The target was an archaeal Lrp/AsnC family transcriptional regulator.

Target sequence: MIDGTDKAIIQILEDNARASFLDVAKQLKISESTARKRIHNLESEGIIKKYSAIIEPVKVGYGSVALVGIDVISERFLSVAKALTEFDNVKFVATCTGDHMLMVEIWMEKPYELRNFISEKIAKLEGVIRTCPAIINEKLKG

Starting antibody Fv, with the heavy (H:) and light (L:) chains each numbered sequentially: VH: QVQLVQSGAEVKKPGASVKVSCKASGYTDTDIIISWVRQAPGQGLEWMGWIILKNGNTNYAQKLQGRVTMTTDTSTSTAYMELRSLRSDDTAVYYCARRIGPISQFFLLWGRGTLVTVSS VL: DIQMTQSPSSVSASVGDRVTITCRASQGIKDELAWYQQKPGKAPKLLIYAADLLKSGVPSRFSGSGSGTDFTLTISSLQPEDFATYYCQQGDEEPLTFGGGTKVEIK

The predicted pose of the binder on its target:
Amino acid sequence: MIDGTDKAIIQILEDNARASFLDVAKQLKISESTARKRIHNLESEGIIKKYSAIIEPVKVGYGSVALVGIDVISERFLSVAKALTEFDNVKFVATCTGDHMLMVEIWMEKPYELRNFISEKIAKLEGVIRTCPAIINEKLKG
Amino acid sequence: QVQLVQSGAEVKKPGASVKVSCKASGYTDTDIIISWVRQAPGQGLEWMGWIILKNGNTNYAQKLQGRVTMTTDTSTSTAYMELRSLRSDDTAVYYCARRIGPISQFFLLWGRGTLVTVSS
Amino acid sequence: DIQMTQSPSSVSASVGDRVTITCRASQGIKDELAWYQQKPGKAPKLLIYAADLLKSGVPSRFSGSGSGTDFTLTISSLQPEDFATYYCQQGDEEPLTFGGGTKVEIK
């Protein structure tokens, strides 16, 4: 169970993962030792999983980004999910309810390459029934 | 959580190499840091380095640089530690251990250990 | 490298005794210290991290204290299952280093 101080720490790190223990402490008017111990506990409990940068894809050469819904036969679900996590250009993989069983975000340099990756790499995984791409024009948040 | 399953004991001659495996069982978050720590018979613990299971990024203890290679197989969720040019003072139990996290450099979960004996 | 010095190297004690083990770092490590218990033929088990944070499931008779360079592990009332070797480990900077161990034996 996390408390209000823990929630405030999480929000600070979500806004700036490079915030030091001292920065966190100053913002919350707590000791640096308290901030450090709280963050250690958040990692130990699995609440903070990792620290990452949020990258603008087009500025690093990825001109084509899509969310792709994927439907899979039941007996192949785990193997397809695992295979999807192994592509470097697949930036997240989630199991879902609703219209699709899996959702992924794919980054590619060019639109043709994105379409080819979906058709030749994803759709050809054994057990994949359907792929439903949605091209991302602009991420307004995230 | 993740259970760490290590390969069995090995006997090697000086100059040989050994490769120890550590399987992180279960389909869970693969952004975990696997550290390797060894313990010579009747002695204390020595940190050897770490590898990130998901992407294979490594950092090795300076004294082992050049002799150690750590790798991963993400399809089996397995980390490997290879130590080359073995010497008798490399005889130890080799543990893999999950580090709590990127900031928390403490070892939450340990494998059972793999005894490597180097004798002529 | 940060050298970790444990004392004593061994202690003989009876069930019910209070046992205190010390660990000294060669430079300040803030509160970045863990304590492990190791029984013969077994892997170490984490007891305490960040100097005084008790790992979930560890009995409350174990406690840690200290900061900077001087740290202690206290077992308030020794139980039969506590006869083991105890190690400290600094997590402040790589290479991560361990103390030499303290063996707690039955008197």

All structures and statements about binding here came from computation, and none from experiment.

## Variant 1: H:Gly101Arg

H:Gly101Arg, in CDR-H3, came out far behind the starting design in the prediction. The glycine had only grazed target Glu43, and with arginine the complex could not be modelled reliably. An acidic neighbour might seem to invite a cation, but this loop position may have needed glycine's small size or backbone freedom. The starting design remained the current lead.

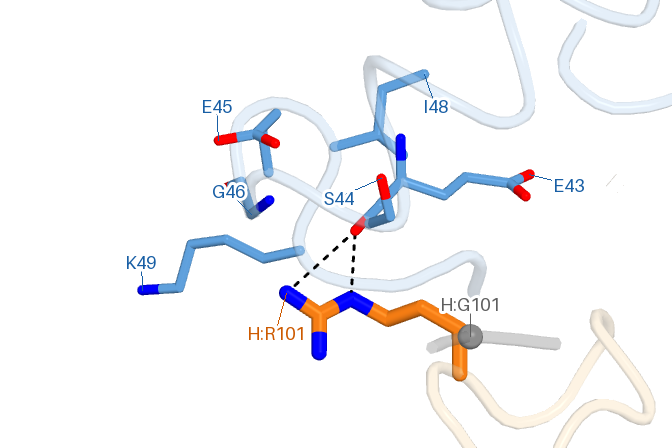
H:Gly101Arg near target Glu43, Ser44 and Lys49, with the old residue in gray, the new one in orange and the target in blue. Only one of the repeated predictions is pictured each time, with dashes for its possible hydrogen bonds; the discussion ignores those that don't recur across predictions.

## Variant 2: H:Ile103Met

With H:Ile103Met, the design came out behind in the prediction. This CDR-H3 isoleucine had rested against target Phe21 and Tyr51 while its backbone hydrogen-bonded to Glu43. The methionine variant had no dependable binding mode, suggesting that hydrophobicity alone did not satisfy this aromatic site.

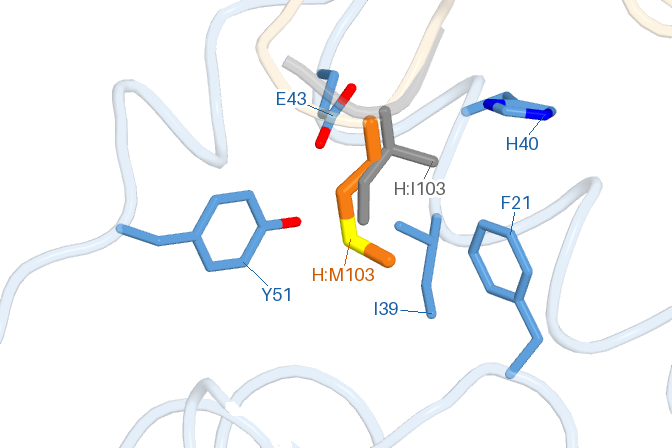
H:Ile103Met beside target Phe21, Glu43 and Tyr51.

## Variant 3: H:Asp31Gly and H:Gly101Asp

Together, H:Asp31Gly and H:Gly101Asp came out far behind in the prediction, with no clear placement on the target. The first removed a CDR-H1 side chain that had packed and formed a salt bridge with target Lys50. The second put an acid where glycine had skirted target Glu43. Either could have been responsible.

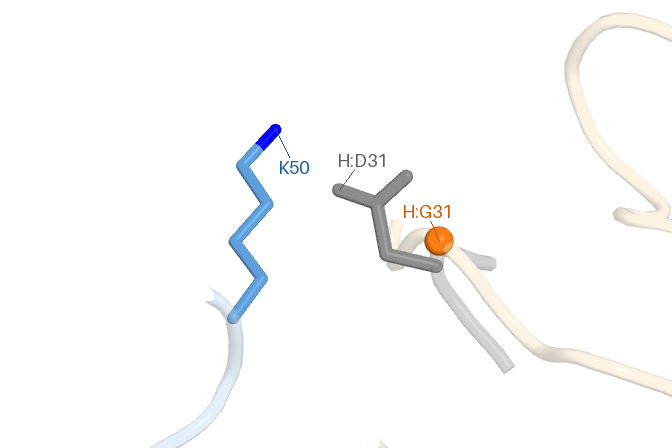
H:Asp31Gly near target Lys50, with the variant superimposed on the earlier design's pose.

## Variant 4: L:Asp92Leu

L:Asp92Leu came out ahead in the prediction and became the current lead. Neither residue at this CDR-L3 position made a persistent target contact, so the effect was presumably indirect.

Elsewhere, L:Lys30 gained a salt bridge to target Glu32, although it also approached the like-charged Arg36, and L:Ala50 gained a backbone hydrogen bond to Lys37. L:Asp31 lost its salt bridge to Arg36, and H:Ser104 its packing on His40. These mixed shifts offered no clear explanation.

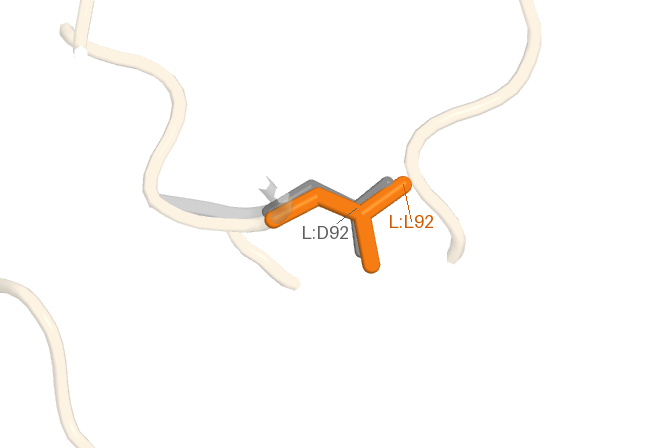
L:Asp92Leu, with no target residue near enough to be shown.

## Variant 5: H:Asp31Tyr, H:Ile100Met and L:Lys30Asp

The combination of H:Asp31Tyr, H:Ile100Met and L:Lys30Asp came out about level with the current lead in the prediction and was not kept. H:Tyr31 lay against target Lys50 without the salt bridge. H:Met100, in CDR-H3, retained isoleucine's contact with Ser44 but not with Glu43. L:Asp30, in CDR-L1, still packed on Arg36, shedding both the attraction to Glu32 and the repulsion from Arg36.

Meanwhile, H:Ser104 and H:Phe106 settled against target His40, and L:Asp31 recovered its salt bridge. Gains and losses may have cancelled.

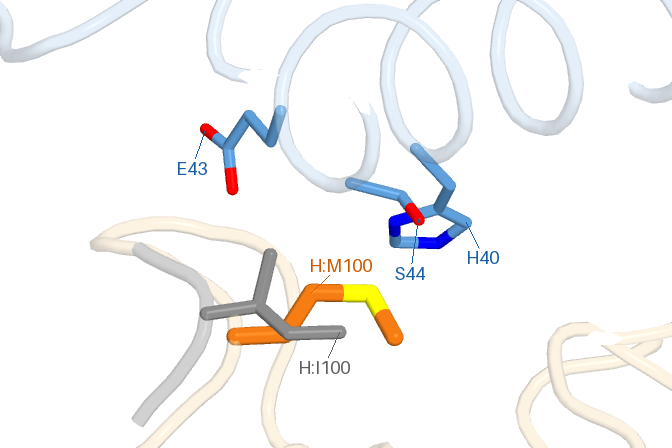
H:Ile100Met beside target His40, Glu43 and Ser44.

## Variant 6: H:Asp31Met, H:Ile103Val and H:Ser104Arg

A variant carrying H:Asp31Met, H:Ile103Val and H:Ser104Arg came out far behind in the prediction, and its position on the target was uncertain. It removed the charge facing target Lys50, shortened the side chain against Phe21 and Tyr51, and replaced a serine hydrogen-bonded to His40 and Glu43. Arginine may have been too large for the serine's place, though its effect was not isolated.

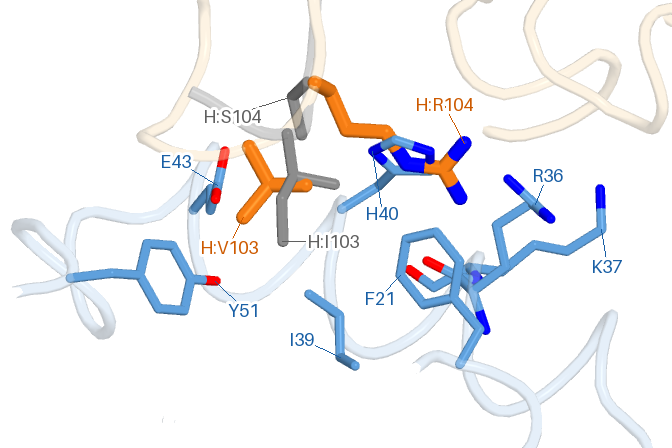
H:Ile103Val and H:Ser104Arg near target Phe21, His40, Glu43 and Tyr51, overlaid on the earlier design's pose.

## Variant 7: L:Asp31Ile

In the prediction, L:Asp31Ile came out ahead, making it the current lead. The CDR-L1 aspartate had hydrogen-bonded to target Ser33 and packed on Lys37. Isoleucine gave up that bond but lay against both Arg36 and Lys37. L:Glu32 also gained packing on target His40, while L:Ala50 lost its backbone bond to Lys37.

Arginine and lysine carry their charges on long hydrocarbon stems. Covering those stems probably suited this helical surface better than offering it another acid.

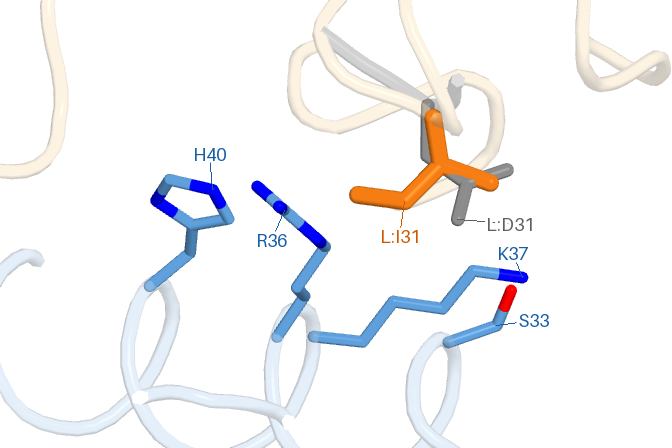
L:Asp31Ile among target Ser33, Arg36, Lys37 and His40.

## Variant 8: H:Ile103Arg and L:Tyr49Phe

Pairing H:Ile103Arg with L:Tyr49Phe gave a design that came out ahead in the prediction, and both were carried forward. H:Arg103 preserved the packing on target Phe21 and Tyr51 and the backbone bond to Glu43, and added hydrogen bonds to the backbone of Ala17 and Ala19 in a target loop. The framework residue L:Phe49 stayed against His40 and Ser44, without tyrosine's hydrogen bonds to Asn41 and Ser44.

Arginine's ability to pack along its length and donate hydrogen bonds at its tip was a plausible cause, but the pair could not be separated here.

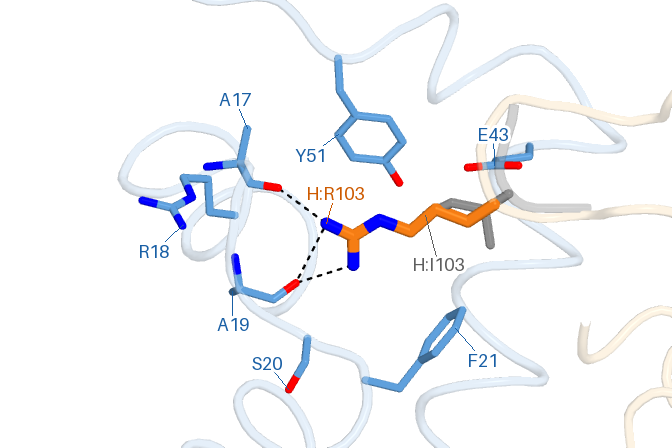
H:Ile103Arg with target Ala17, Ala19, Phe21, Glu43 and Tyr51.

## Variant 9: H:Asp29Thr, H:Ser104Lys and L:Glu32Asp

H:Asp29Thr, H:Ser104Lys and L:Glu32Asp came out far behind in the prediction, leaving no trustworthy model of the complex. H:Asp29 had by then only brushed target Lys49, but H:Ser104 had bonded to His40 and Glu43, and L:Glu32 had combined a salt bridge to Arg36 with a hydrogen bond to His40. A shorter acid might not have reached both partners, and a long cation at H:104 may again have caused crowding.

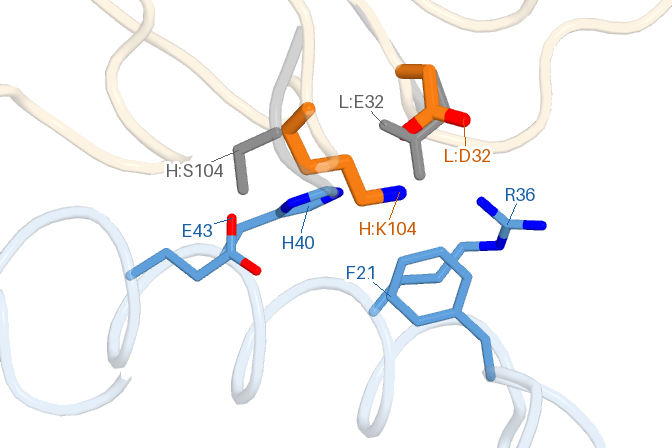
H:Ser104Lys and L:Glu32Asp near target Arg36, His40 and Glu43, placed on the earlier design's pose.

## Variant 10: L:Ile31Val, L:Phe49Arg and L:Leu53Val

With L:Ile31Val, L:Phe49Arg and L:Leu53Val, the antibody came out far behind in the prediction and found no convincing orientation. L:Ile31 had covered target Ser33, Arg36 and Lys37, L:Phe49 had covered His40 and Ser44, and L:Leu53 in CDR-L2 had leaned on Lys37. The valines offered less packing surface and the arginine added positive charge near a basic patch, so several causes were possible.

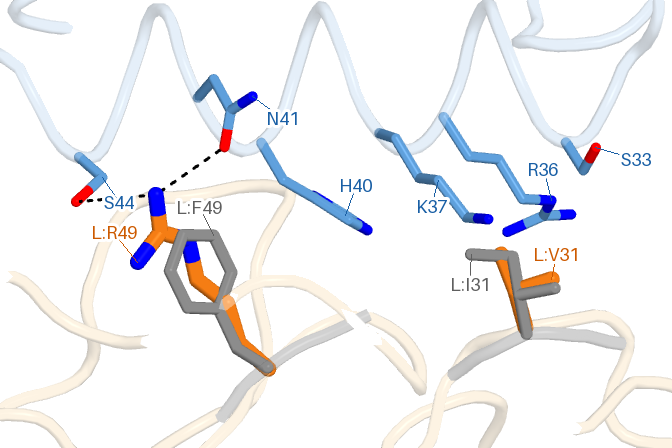
L:Ile31Val and L:Phe49Arg near target Ser33, Arg36, Lys37, His40 and Ser44.

## Variant 11: H:Thr28Val, H:Ile100Met and H:Gln105Arg

The set H:Thr28Val, H:Ile100Met and H:Gln105Arg came out ahead in the prediction and became the current lead. H:Val28 in CDR-H1 just reached target Thr85, whereas threonine had had no regular partner. H:Met100 again kept the Ser44 contact and lost Glu43. Neither glutamine nor arginine at H:105 engaged the target consistently.

Elsewhere, the framework residue H:Ser77 gained a hydrogen bond to target Lys82, and H:Ser104 gained packing on Glu43. The fit may have shifted subtly, but no single substitution could be credited.

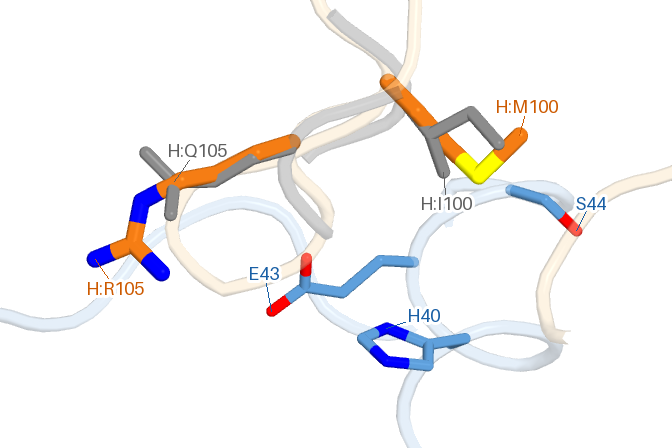
H:Ile100Met and H:Gln105Arg, shown with target His40, Glu43 and Ser44.

## Variant 12: H:Gly101Glu and H:Phe106Leu

When H:Gly101Glu was joined with H:Phe106Leu, the result came out far behind in the prediction, and no binding mode was well defined. The glycine had lain at the edge of target Glu43, and the phenylalanine against His40. Losing the ring may have mattered, but every replacement of H:Gly101, basic or acidic, had accompanied a large setback, which pointed to space or loop shape.

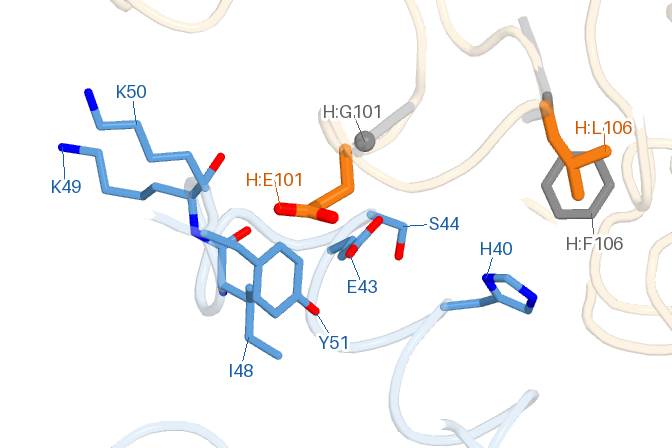
H:Gly101Glu and H:Phe106Leu near target His40, Glu43 and Lys49, superimposed on the earlier design's pose.

## Variant 13: H:Asp29Tyr

H:Asp29Tyr came out roughly even with the current lead in the prediction and was not adopted. Tyrosine exchanged a glancing contact with target Lys49 for packing on Thr85. H:Asp31 lost its packing and salt bridge with Lys50, while H:Lys54 was relieved of its like-charge approach to the same lysine. This edge of the interface seemed able to trade contacts at little cost.

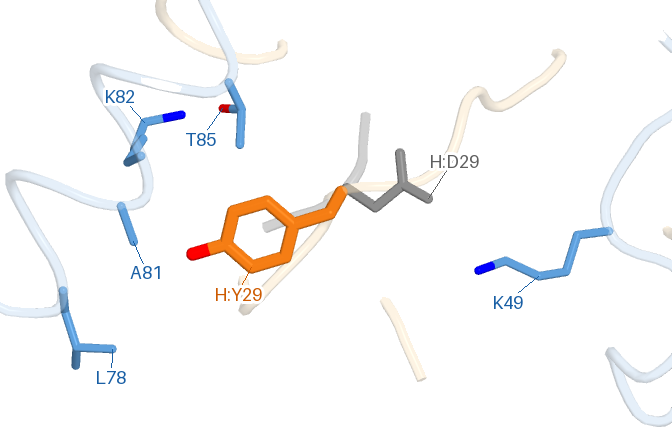
H:Asp29Tyr near target Lys49, Lys82 and Thr85.

## Variant 14: L:Lys30Glu, L:Asp52Gln and L:Leu92Gln

Combined, L:Lys30Glu, L:Asp52Gln and L:Leu92Gln came out behind in the prediction. L:Glu30 packed on target Arg36 but turned the salt bridge with target Glu32 into a meeting of like charges. L:Gln52, in CDR-L2, replaced the salt bridge to Lys37 with a hydrogen bond and packing. L:Gln92, like leucine, scarcely reached Arg36. Poorer charge pairing was a likely contributor, although the level result of variant 5 suggested that lysine at L:30 was not indispensable.

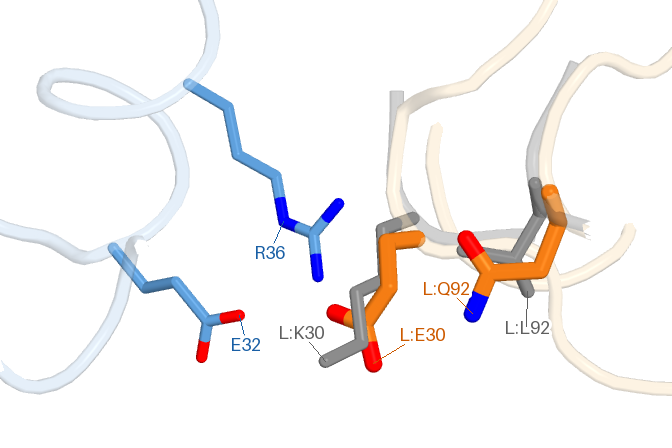
L:Lys30Glu and L:Leu92Gln, shown with target Glu32 and Arg36.

## Variant 15: H:Arg103His

On its own, H:Arg103His came out behind in the prediction. Histidine kept the packing on target Phe21 and Tyr51 and the backbone bond to Glu43, and added hydrogen bonds to Glu43 and Tyr51. However, it did not bond to the backbone of Ala17 and Ala19, and H:Asp31 lost its packing on Lys50. The comparison suggested that arginine's reach into the target loop was worth more than the nearer bonds.

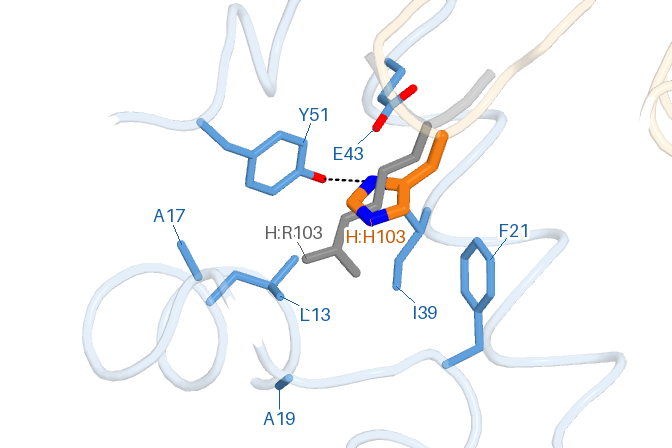
H:Arg103His among target Ala17, Ala19, Phe21, Glu43 and Tyr51.

## Variant 16: H:Arg103Lys, L:Asp52Asn and L:Leu53Asp

The prediction had H:Arg103Lys, L:Asp52Asn and L:Leu53Asp coming out behind the current lead. Lysine preserved the aromatic packing and the backbone bond to target Glu43 but missed Ala17 and Ala19, so positive charge alone did not reproduce arginine's contacts. L:Asn52 reduced the Lys37 salt bridge to a hydrogen bond, L:Asp53 left Lys37 to bond with Asn41, and L:Ile31 lost contact with Ser33. Any of these losses could have contributed.

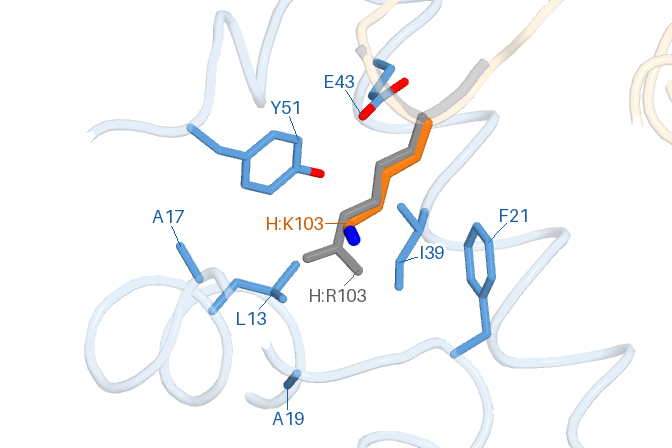
H:Arg103Lys near target Ala17, Ala19, Phe21 and Tyr51.

## Variant 17: H:Tyr27Thr and L:Phe49Met

H:Tyr27Thr with L:Phe49Met came out behind in the prediction. Threonine lost the CDR-H1 tyrosine's marginal contact with target Lys82. Methionine still lay against Asn41 and Ser44 but, unlike phenylalanine, not against His40. A flat ring probably suited the histidine better, although the two substitutions were not separated.

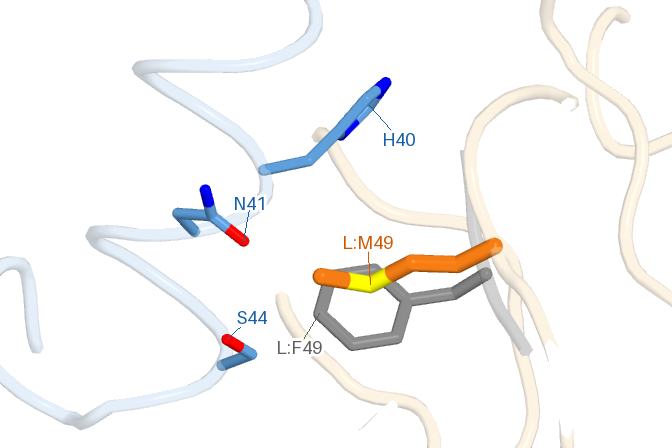
L:Phe49Met beside target His40, Asn41 and Ser44.

## The resulting design

Variant 11 was the best overall. It came out far ahead of the starting design in the prediction, with a confidently modelled interface, and carried H:Thr28Val, H:Ile100Met, H:Ile103Arg, H:Gln105Arg, L:Asp31Ile, L:Tyr49Phe and L:Asp92Leu.

Final sequence: VH: QVQLVQSGAEVKKPGASVKVSCKASGYVDTDIIISWVRQAPGQGLEWMGWIILKNGNTNYAQKLQGRVTMTTDTSTSTAYMELRSLRSDDTAVYYCARRMGPRSRFFLLWGRGTLVTVSS VL: DIQMTQSPSSVSASVGDRVTITCRASQGIKIELAWYQQKPGKAPKLLIFAADLLKSGVPSRFSGSGSGTDFTLTISSLQPEDFATYYCQQGLEEPLTFGGGTKVEIK

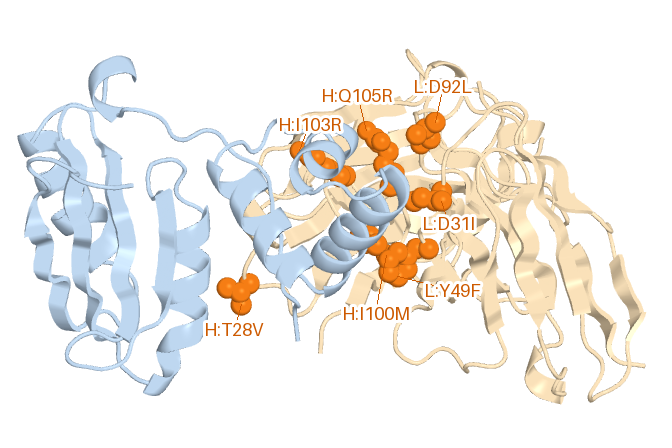
The whole final complex, with the target in pale blue, the antibody in pale orange and the side chains that differ from the start as orange spheres.

## What the predictions favored

The predictions favored a binder centred on the target's helical stretch from Glu32 to Ser44 and on nearby Phe21 and Tyr51. In CDR-H3, arginine at H:103 covered those rings and reached the backbone of Ala17 and Ala19. Glycine at H:101 was best left alone. The leading designs also kept a small hydrogen-bonding serine at H:104 for target His40 and Glu43, and phenylalanine at H:106 against His40.

On the light chain, the favored pattern mixed nonpolar cover with well-placed acids: isoleucine at L:31 and leucine at L:53 along the target's basic side chains, an aromatic ring at L:49 on His40, glutamate at L:32 for Arg36, and aspartate at L:52 for Lys37. Apart from L:31, these preferences rested on combined substitutions and were less certain. Leucine was preferred to aspartate at L:92 despite little direct contact, while the CDR-H1 contacts with target Lys49 and Lys50 appeared exchangeable.

The changes to avoid, on these predictions, were a charged side chain at H:101 and methionine or histidine at H:103, and probably also long cations at H:104, loss of the ring at L:49, and shortening or neutralizing the acids that met target Arg36 and Lys37 from L:32 and L:52.